# Side-chain swaps in a minibinder against a phage tail protein

The target is a phage tail protein from Pseudomonadota.

Target sequence: MDIYHYHPDSGEFIGVSIADPSPLEPGTYLIPAFATSAPPPEPELGKIAAWVGGAWRLDPAPAPQPPIEPPEPTEPTEEEIIAELAAAVQSHLDTAARAVGYDSIASAVTYAEEPAVAKFQAEGRTFRAWRSLVWEACYQIMADVQSNARPIPSAAELIAELPALVLP

Starting binder: DERRRRRERFKEFKEKLKKLLEKRGGELSKEEMRKLMNKLELLMIFLKKGVIDEEQVKDRLEKLKKQFKLTDDETKEVIEIFEEEAAR

The predicted pose of the binder on its target:
């Protein structure tokens, strides 16, 4: 059953959705707050539909205002979600490097071509290789998300799929 | 406000890449174009978050060059767009 949503304050029509059937009363539907089963009237140029006193009414559109910038989205975009996952992966890399005594994964990797202390060079090469393997895994997973081959993972799910660090 | 600025910068980055790749005169199908754009966008997101460095980006771009049969000049322009955006 189609239901028609209206703004709680203004009454303005904002969209349509499908009501859920009532599990308690067969043949009835659950209608959420600020929605009605009555469809709005046919649109008219210069008018808006508003739910007032239990009925739709066509009101004159509001007086012209200075151009209103589109509101910023309140929910994150896919790119922002992926960026937060990438930030979680970066934190995971840094945590592993810090657990061994480096300031960051970037710092650990700087030792990969420094032969003066063999232990540091071996660790640096290990961290450099591990970072590359982690990135390859992330790249493939996010590419599959973007192609709709899989759902976007949580940060914990993503990290659990990454290659493990194996220290020398 | 900072979130809005980041969205605008990334939108500019995507438009620069799209314009560059559209110059190919239809050598990429619409599906190939979407796939390449998605891969390039993902690379920039990971670069900005520090998961990869610029050398890893260049390595991946060489693979994408072969996969999508980009010219040396096109690949160089893509790298320049990446470097410009990474500096912002």
């Amino acid at each position: 059953m189609d239901i028609y949503h209206y703004h709680p304050d203004s009454g303005e029509f904002i969209g349509v959705s499908i009501a859920d059937p009532s599990p308690l009363e067969p043949g009835t539907y659950l209608i959420p707050a600020f929605a009605t089963s009555a469809p709005p009237p046919e649109p008219e140029l210069g008018k808006i539909a508003a739910w007032v006193g239990g009925a739709w009414r066509l009101d004159p559109a509001p007086a012209p205002q200075p151009p209103i910038e589109p509101p910023e989205p309140t929910e994150p975009t896919e790119e922002e979600i992926i960026a937060e996952l990438a930030a979680a992966v970066q934190s995971h890399l840094d945590t592993a490097a810090r657990a061994v005594g480096y300031d960051s994964i970037a710092s650990a990797v700087t030792y990969a071509e420094e032969p003066a202390v063999a232990k540091f060079q071996a660790e640096g090469r290990t961290f450099r290789a591990w970072r590359s393997l982690v990135w390859e895994a992330c790249y493939q997973i996010m590419a599959d998300v973007q192609s709709n081959a899989r759902p976007i993972p949580s940060a914990a799910e993503l990290i659990a799929e990454l290659p493990a660090l194996v220290l020398p | 406000d900072e979130r809005r600025r980041r969205r605008e910068r990334f939108k500019e980055f995507k438009e620069k890449l799209k314009k560059l790749l559209e110059k190919r005169g239809g050598e990429l199908s619409k599906e190939e174009m979407r796939k390449l754009m998605n891969k390039l966008e993902l690379l920039m997101i990971f670069l900005k978050k520090g998961v990869i460095d610029e050398e890893q980006v260049k390595d991946r771009l060489e693979k994408l060059k072969k996969q999508f049969k980009l010219t040396d000049d096109e690949t160089k322009e893509v790298i320049e767009i990446f470097e410009e955006e990474a500096a912002r």

All structures and changes in binding described here are predicted, not measured.

## The second helix

Problem: Binder Asn38 rests against target Gln146. Is Asn38Leu expected to enhance or reduce affinity relative to the parent sequence, the best design so far?

Solution: It is expected to reduce it sharply. No reliable bound arrangement emerges, perhaps because this site beside a glutamine prefers a polar group.

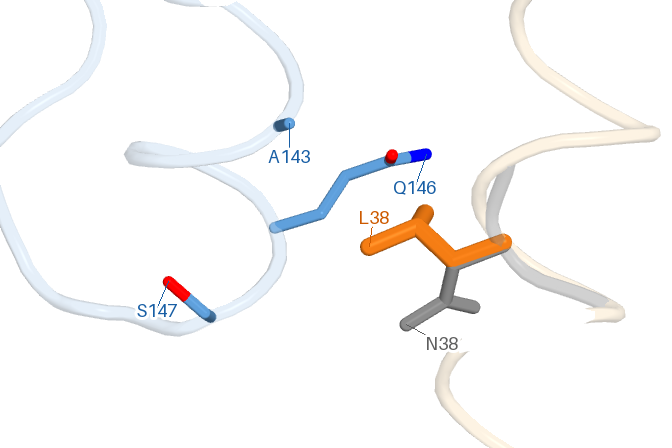
Asn38Leu overlaid on the parent's pose near target Gln146, with the old side chain gray, the new one orange and target residues blue. Only one of the repeated predictions is pictured each time, with dashes for its possible hydrogen bonds; the text follows the consensus of the predictions, so the two can differ.

Problem: Binder Lys35 has no lasting target contact. Any binding benefit from Lys35Gly?

Solution: None; it is a large predicted liability. The binder's placement becomes uncertain. Contacts cannot explain this, but glycine may destabilize the helix.

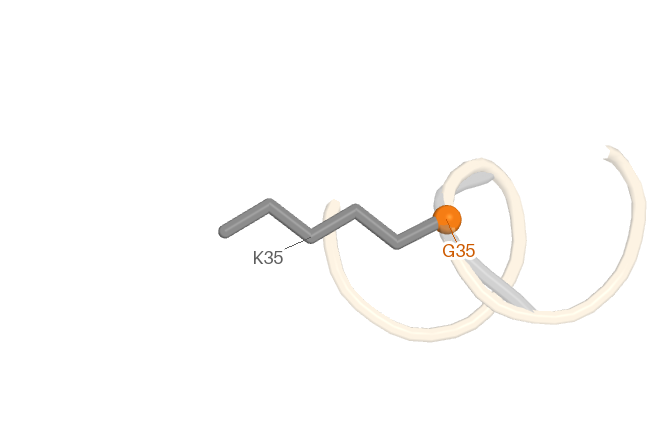
Lys35Gly overlaid on the parent's pose, with no target residue close enough to draw.

Problem: Binder Leu42 sits against target Ile82, Tyr139 and Met142. Is Leu42Arg predicted to improve on the parent sequence?

Solution: No, it is a big step backward. No dependable pose is found, probably because this hydrophobic patch accommodates a charge poorly.

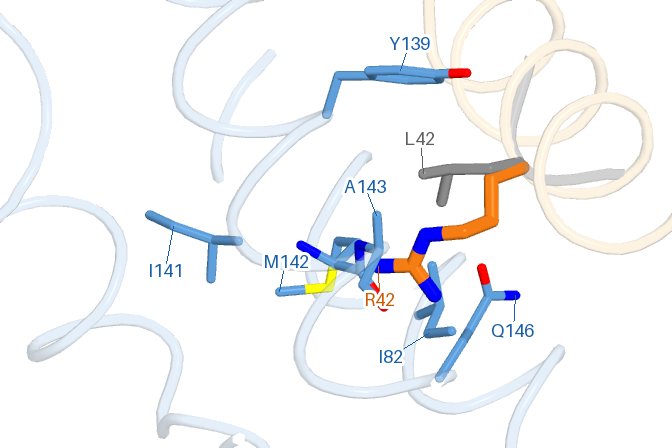
Leu42Arg overlaid on the parent's pose near target Ile82, Tyr139 and Met142.

## Around the target's Arg131 and Glu80

Problem: Binder Gln56, in the third helix, grazes target Arg131, Ser132 and Trp135. Should we expect Gln56Asp to leave binding intact or change it?

Solution: Predicted binding changes for the better, and the swap is kept. Asp56 forms a salt bridge with Arg131, so the gain likely comes from replacing a glancing contact with a charge pair.

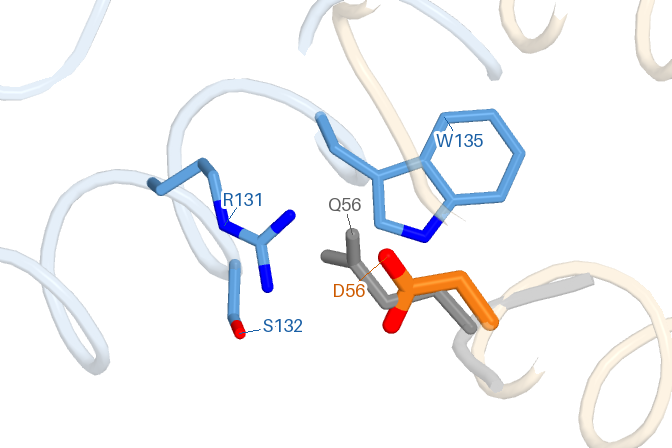
Gln56Asp beside target Arg131, Ser132 and Trp135.

Problem: Binder Arg7, in the first helix, lies against target Pro73 and forms a salt bridge with Glu80. Is Arg7Lys expected to raise or lower affinity?

Solution: It is expected to lower it greatly. Lysine only brushes Glu80 and leaves Pro73. Arginine's reach and broad guanidinium group seem to matter beyond charge alone.

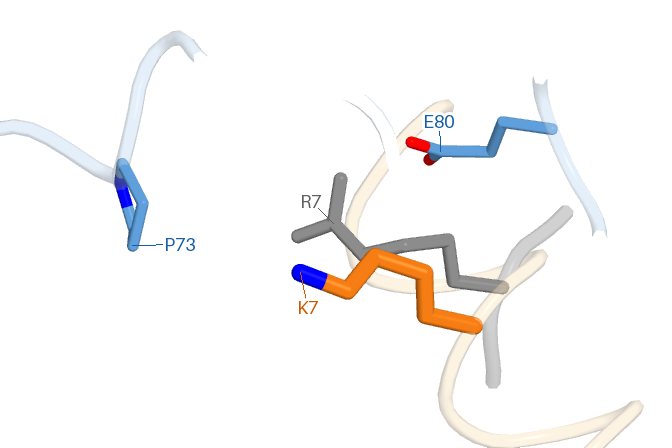
Arg7Lys beside target Pro73 and Glu80.

## The hydrophobic center

Problem: Binder Ile52, in a loop, leans on target Trp135. Does binding benefit from Ile52Leu?

Solution: No, the predicted cost is large. Leu52 makes no persistent contact, and binder Phe46 loses target Met142. Leucine's different shape may unsettle the loop and its neighbors.

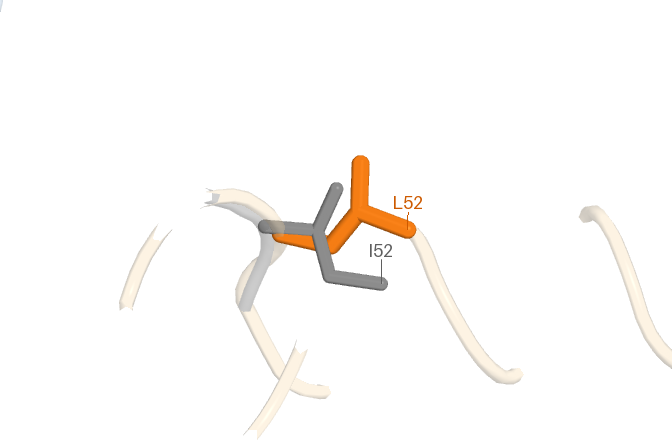
Ile52Leu with the old binder overlaid on the new pose and no target residue close enough to draw.

Problem: Binder Leu42 now contacts target Ile82, Tyr139, Met142, Ala143 and Gln146. Is Leu42Tyr predicted to be an improvement?

Solution: Yes, a large one, and it joins the parent sequence. Tyr42 covers Ile82, Met142 and Gln146 and hydrogen-bonds to target Glu78, while binder Lys63 gains a salt bridge with target Glu136. An aromatic ring probably fills this patch better.

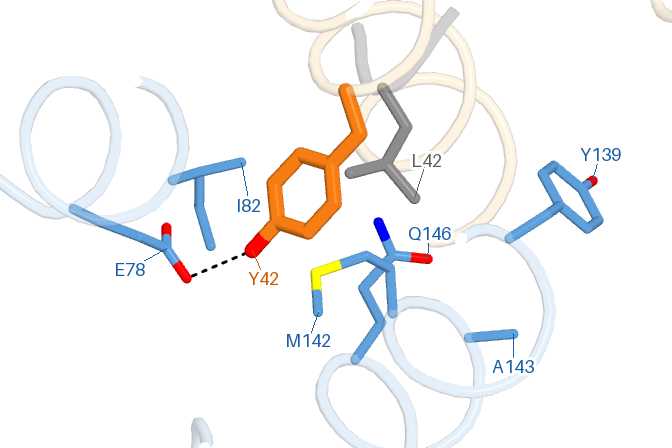
Leu42Tyr among target Glu78, Ile82, Met142 and Gln146.

Problem: Binder Tyr42 holds those contacts, while Glu41 and the third helix's Phe68 have no stable ones. Should Glu41Val, Tyr42Phe and Phe68Tyr together change binding?

Solution: Predicted binding stays about the same, so the parent sequence stands. Phe42 gives up target Glu78 and Gln146 but reaches Trp135, Cys138 and Tyr139. Val41 skims target Glu79, and Tyr68 stays clear. The hydroxyl at 42 may be dispensable, though the accompanying swaps blur the comparison.

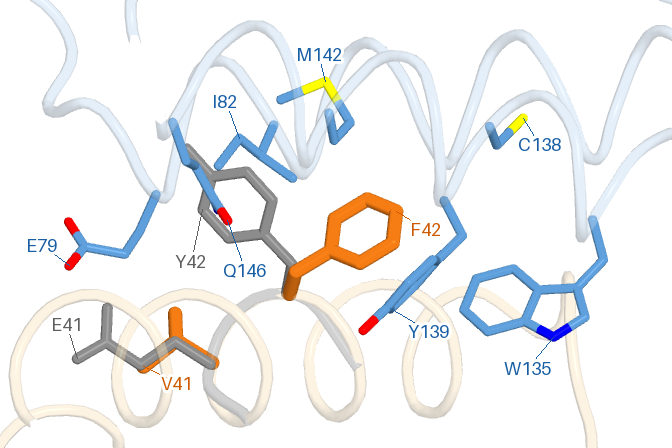
Tyr42Phe and Glu41Val near target Glu79, Ile82, Trp135 and Met142.

Problem: Binder Leu43, in the second helix, touches target Trp135. Is Leu43Ile expected to strengthen or weaken binding?

Solution: It is expected to weaken it considerably. Ile43 loses Trp135, and the hydrogen bonds from binder Asn38 and Tyr42 disappear. With these neighbors, branching close to the backbone may shift the helix.

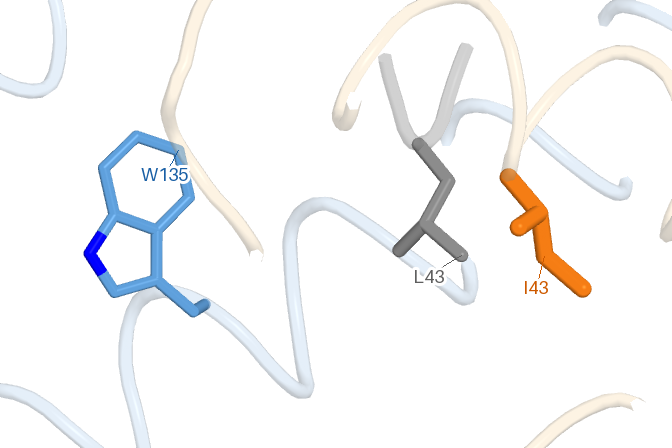
Leu43Ile beside target Trp135.

## The target's Glu69 to Ala87 stretch

Problem: Binder Lys49 lies across target Ala83, Ala86 and Ala87. The binder's Lys11 and its own Ala86 make no regular contact. Any benefit from combining Lys11Arg, Lys49Ala and Ala86Lys?

Solution: Yes, a predicted benefit, and all three are carried forward. Arg11 forms salt bridges with target Asp20 and Glu72, Ala49 retains only target Ala86, and binder Lys86 stays off the target. The new charge pairs are a plausible cause, but no swap is tested alone.

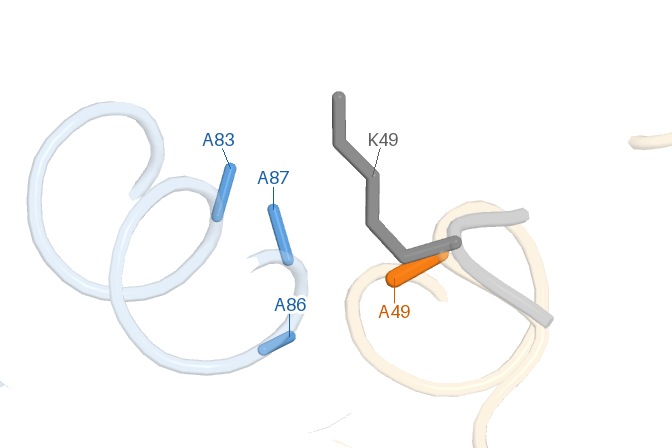
Lys49Ala beside target Ala83, Ala86 and Ala87.

Problem: Binder Ile45, in the second helix, nestles against target Glu79, Ile82 and Ala83. Is Ile45Val predicted to outdo the parent sequence?

Solution: No, they are roughly equal, and Ile45 stays. Valine reaches the same three residues, suggesting that isoleucine's extra carbon adds little.

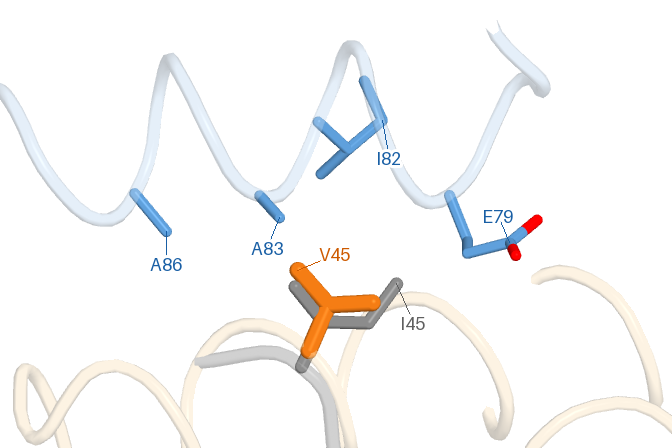
Ile45Val beside target Glu79, Ile82 and Ala83.

Problem: At that same site, should we expect Ile45Asn to preserve binding or alter it?

Solution: Predicted binding becomes much worse, and no trustworthy complex emerges. Asparagine is close to valine in size, so burying its polar amide is the likely problem.

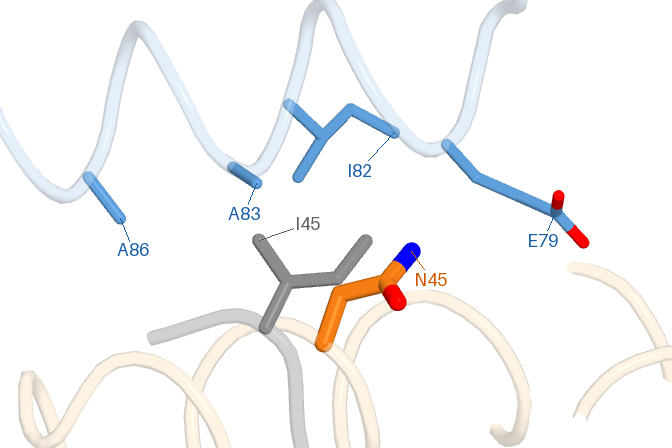
Ile45Asn beside target Glu79, Ile82 and Ala83.

Problem: Binder Arg4 pairs with target Glu69, and Phe10 touches Glu79. Binder Arg7 pairs with target Glu72 and Glu80 and hydrogen-bonds to the backbone of Pro73 and Glu75. Are Arg4His, Arg7Glu and Phe10Leu together expected to enhance or reduce affinity?

Solution: They are expected to reduce it steeply. His4 loses contact, Glu7 faces the like-charged Glu80, and binder Arg11 loses both salt bridges, although Leu10 still meets Glu79. Stripping positive charge from this acidic region is probably responsible, but the individual effects cannot be separated.

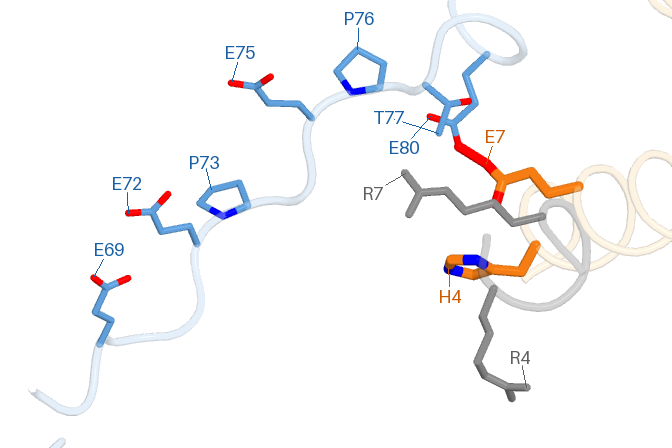
Arg7Glu and Arg4His near target Glu69, Glu72 and Glu80.

## The target's Trp135 to Gln146 helix

Problem: Binder Leu43 and Ile52 both touch target Trp135. Binder Arg60, in the third helix, pairs with target Glu136 and rests on Tyr139. Any benefit from Leu43Ile, Ile52Pro and Arg60Ser together?

Solution: Neither benefit nor harm is predicted, and the swaps are not kept. Ile43 and Pro52 both reach Trp135, and Ser60 hydrogen-bonds to it, while the salt bridges to target Glu136 and Arg131 are lost. Leu43Ile alone was costly in an earlier parent, so its effect apparently depends on the surrounding sequence.

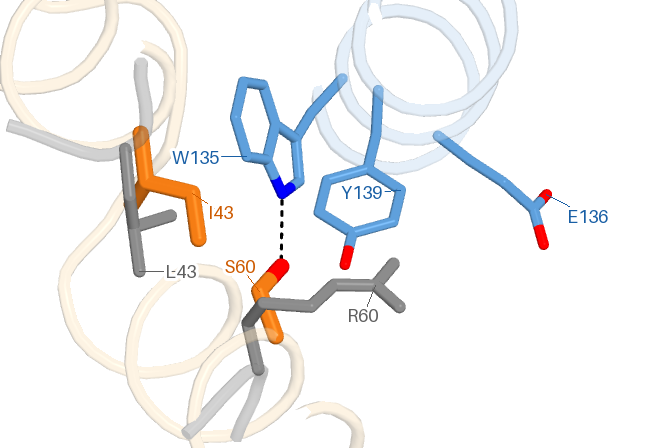
Arg60Ser and Leu43Ile near target Trp135, Glu136 and Tyr139.

Problem: Binder Asn38 touches target Gln146 and shares a backbone hydrogen bond with it. Is Asn38Lys predicted to be an improvement?

Solution: No, it is about level, so Asn38 remains. Lys38 keeps both contacts and adds a salt bridge with target Glu78, which may be too exposed to water to add much.

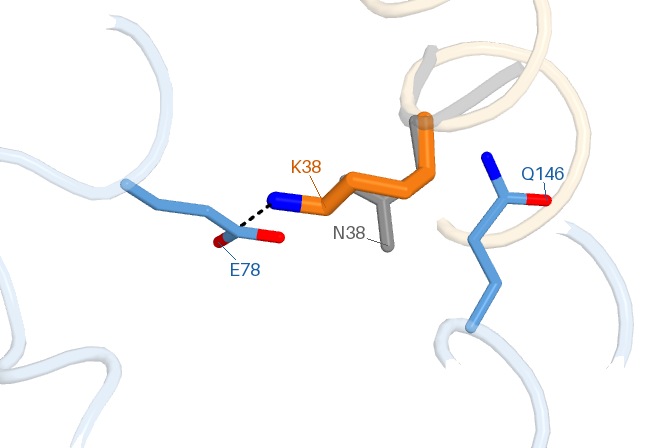
Asn38Lys beside target Glu78 and Gln146.

Problem: Binder Asn38 meets target Gln146, Tyr42 covers Glu78, Ile82, Met142 and Gln146, and Phe46 sits among Ala86, Trp135, Cys138 and Met142. Should Asn38Gln, Tyr42Asp and Phe46Tyr together leave binding intact or change it?

Solution: The predicted change is very much for the worse, with no credible pose. Asp42 would bring negative charge near Glu78 and a hydrophobic patch, and Tyr46 might bury a hydroxyl. No single swap can be blamed.

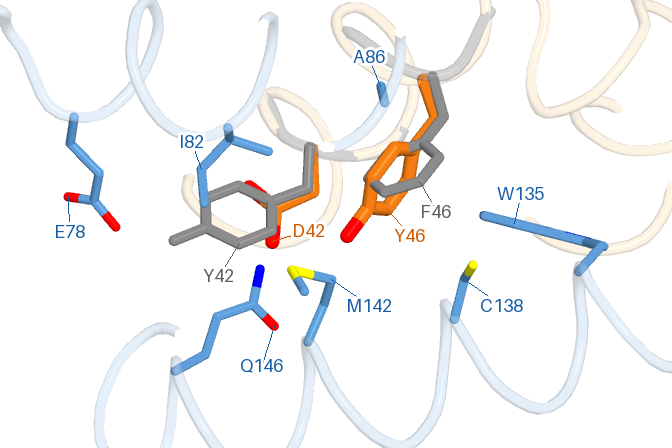
Phe46Tyr and Tyr42Asp overlaid on the parent's pose near target Glu78, Ile82, Trp135 and Met142.

## What the target wants

The best design carries Lys11Arg, Leu42Tyr, Lys49Ala, Gln56Asp and Ala86Lys, and is predicted to bind far better than the starting binder.

Final sequence: DERRRRRERFREFKEKLKKLLEKRGGELSKEEMRKLMNKLEYLMIFLKAGVIDEEDVKDRLEKLKKQFKLTDDETKEVIEIFEEEKAR

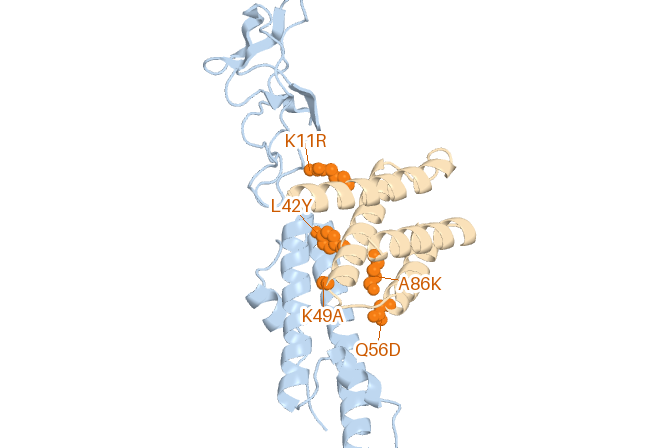
The final complex, with the target pale blue, the binder pale orange and side chains that differ from the start as orange spheres.

The predictions favor a hydrophobic center against target Ile82, Ala86, Trp135 and Met142. On the binder, that means an aromatic ring at 42, isoleucine or valine at 45, and retaining Leu43, Phe46 and Ile52.

Around that center, they favor complementary charges. Binder arginines at 3, 4, 7 and 11 face the target's acidic residues, and lysine is a poor substitute at 7. Binder Asp56 pairs with target Arg131, and position 38 accepts asparagine or lysine.

They disfavor charge at binder position 42, asparagine at 45, leucine at 38, glycine at 35 and removing the first helix's arginines. Even a lone exchange between leucine and isoleucine at 43 or 52 can carry a large predicted cost.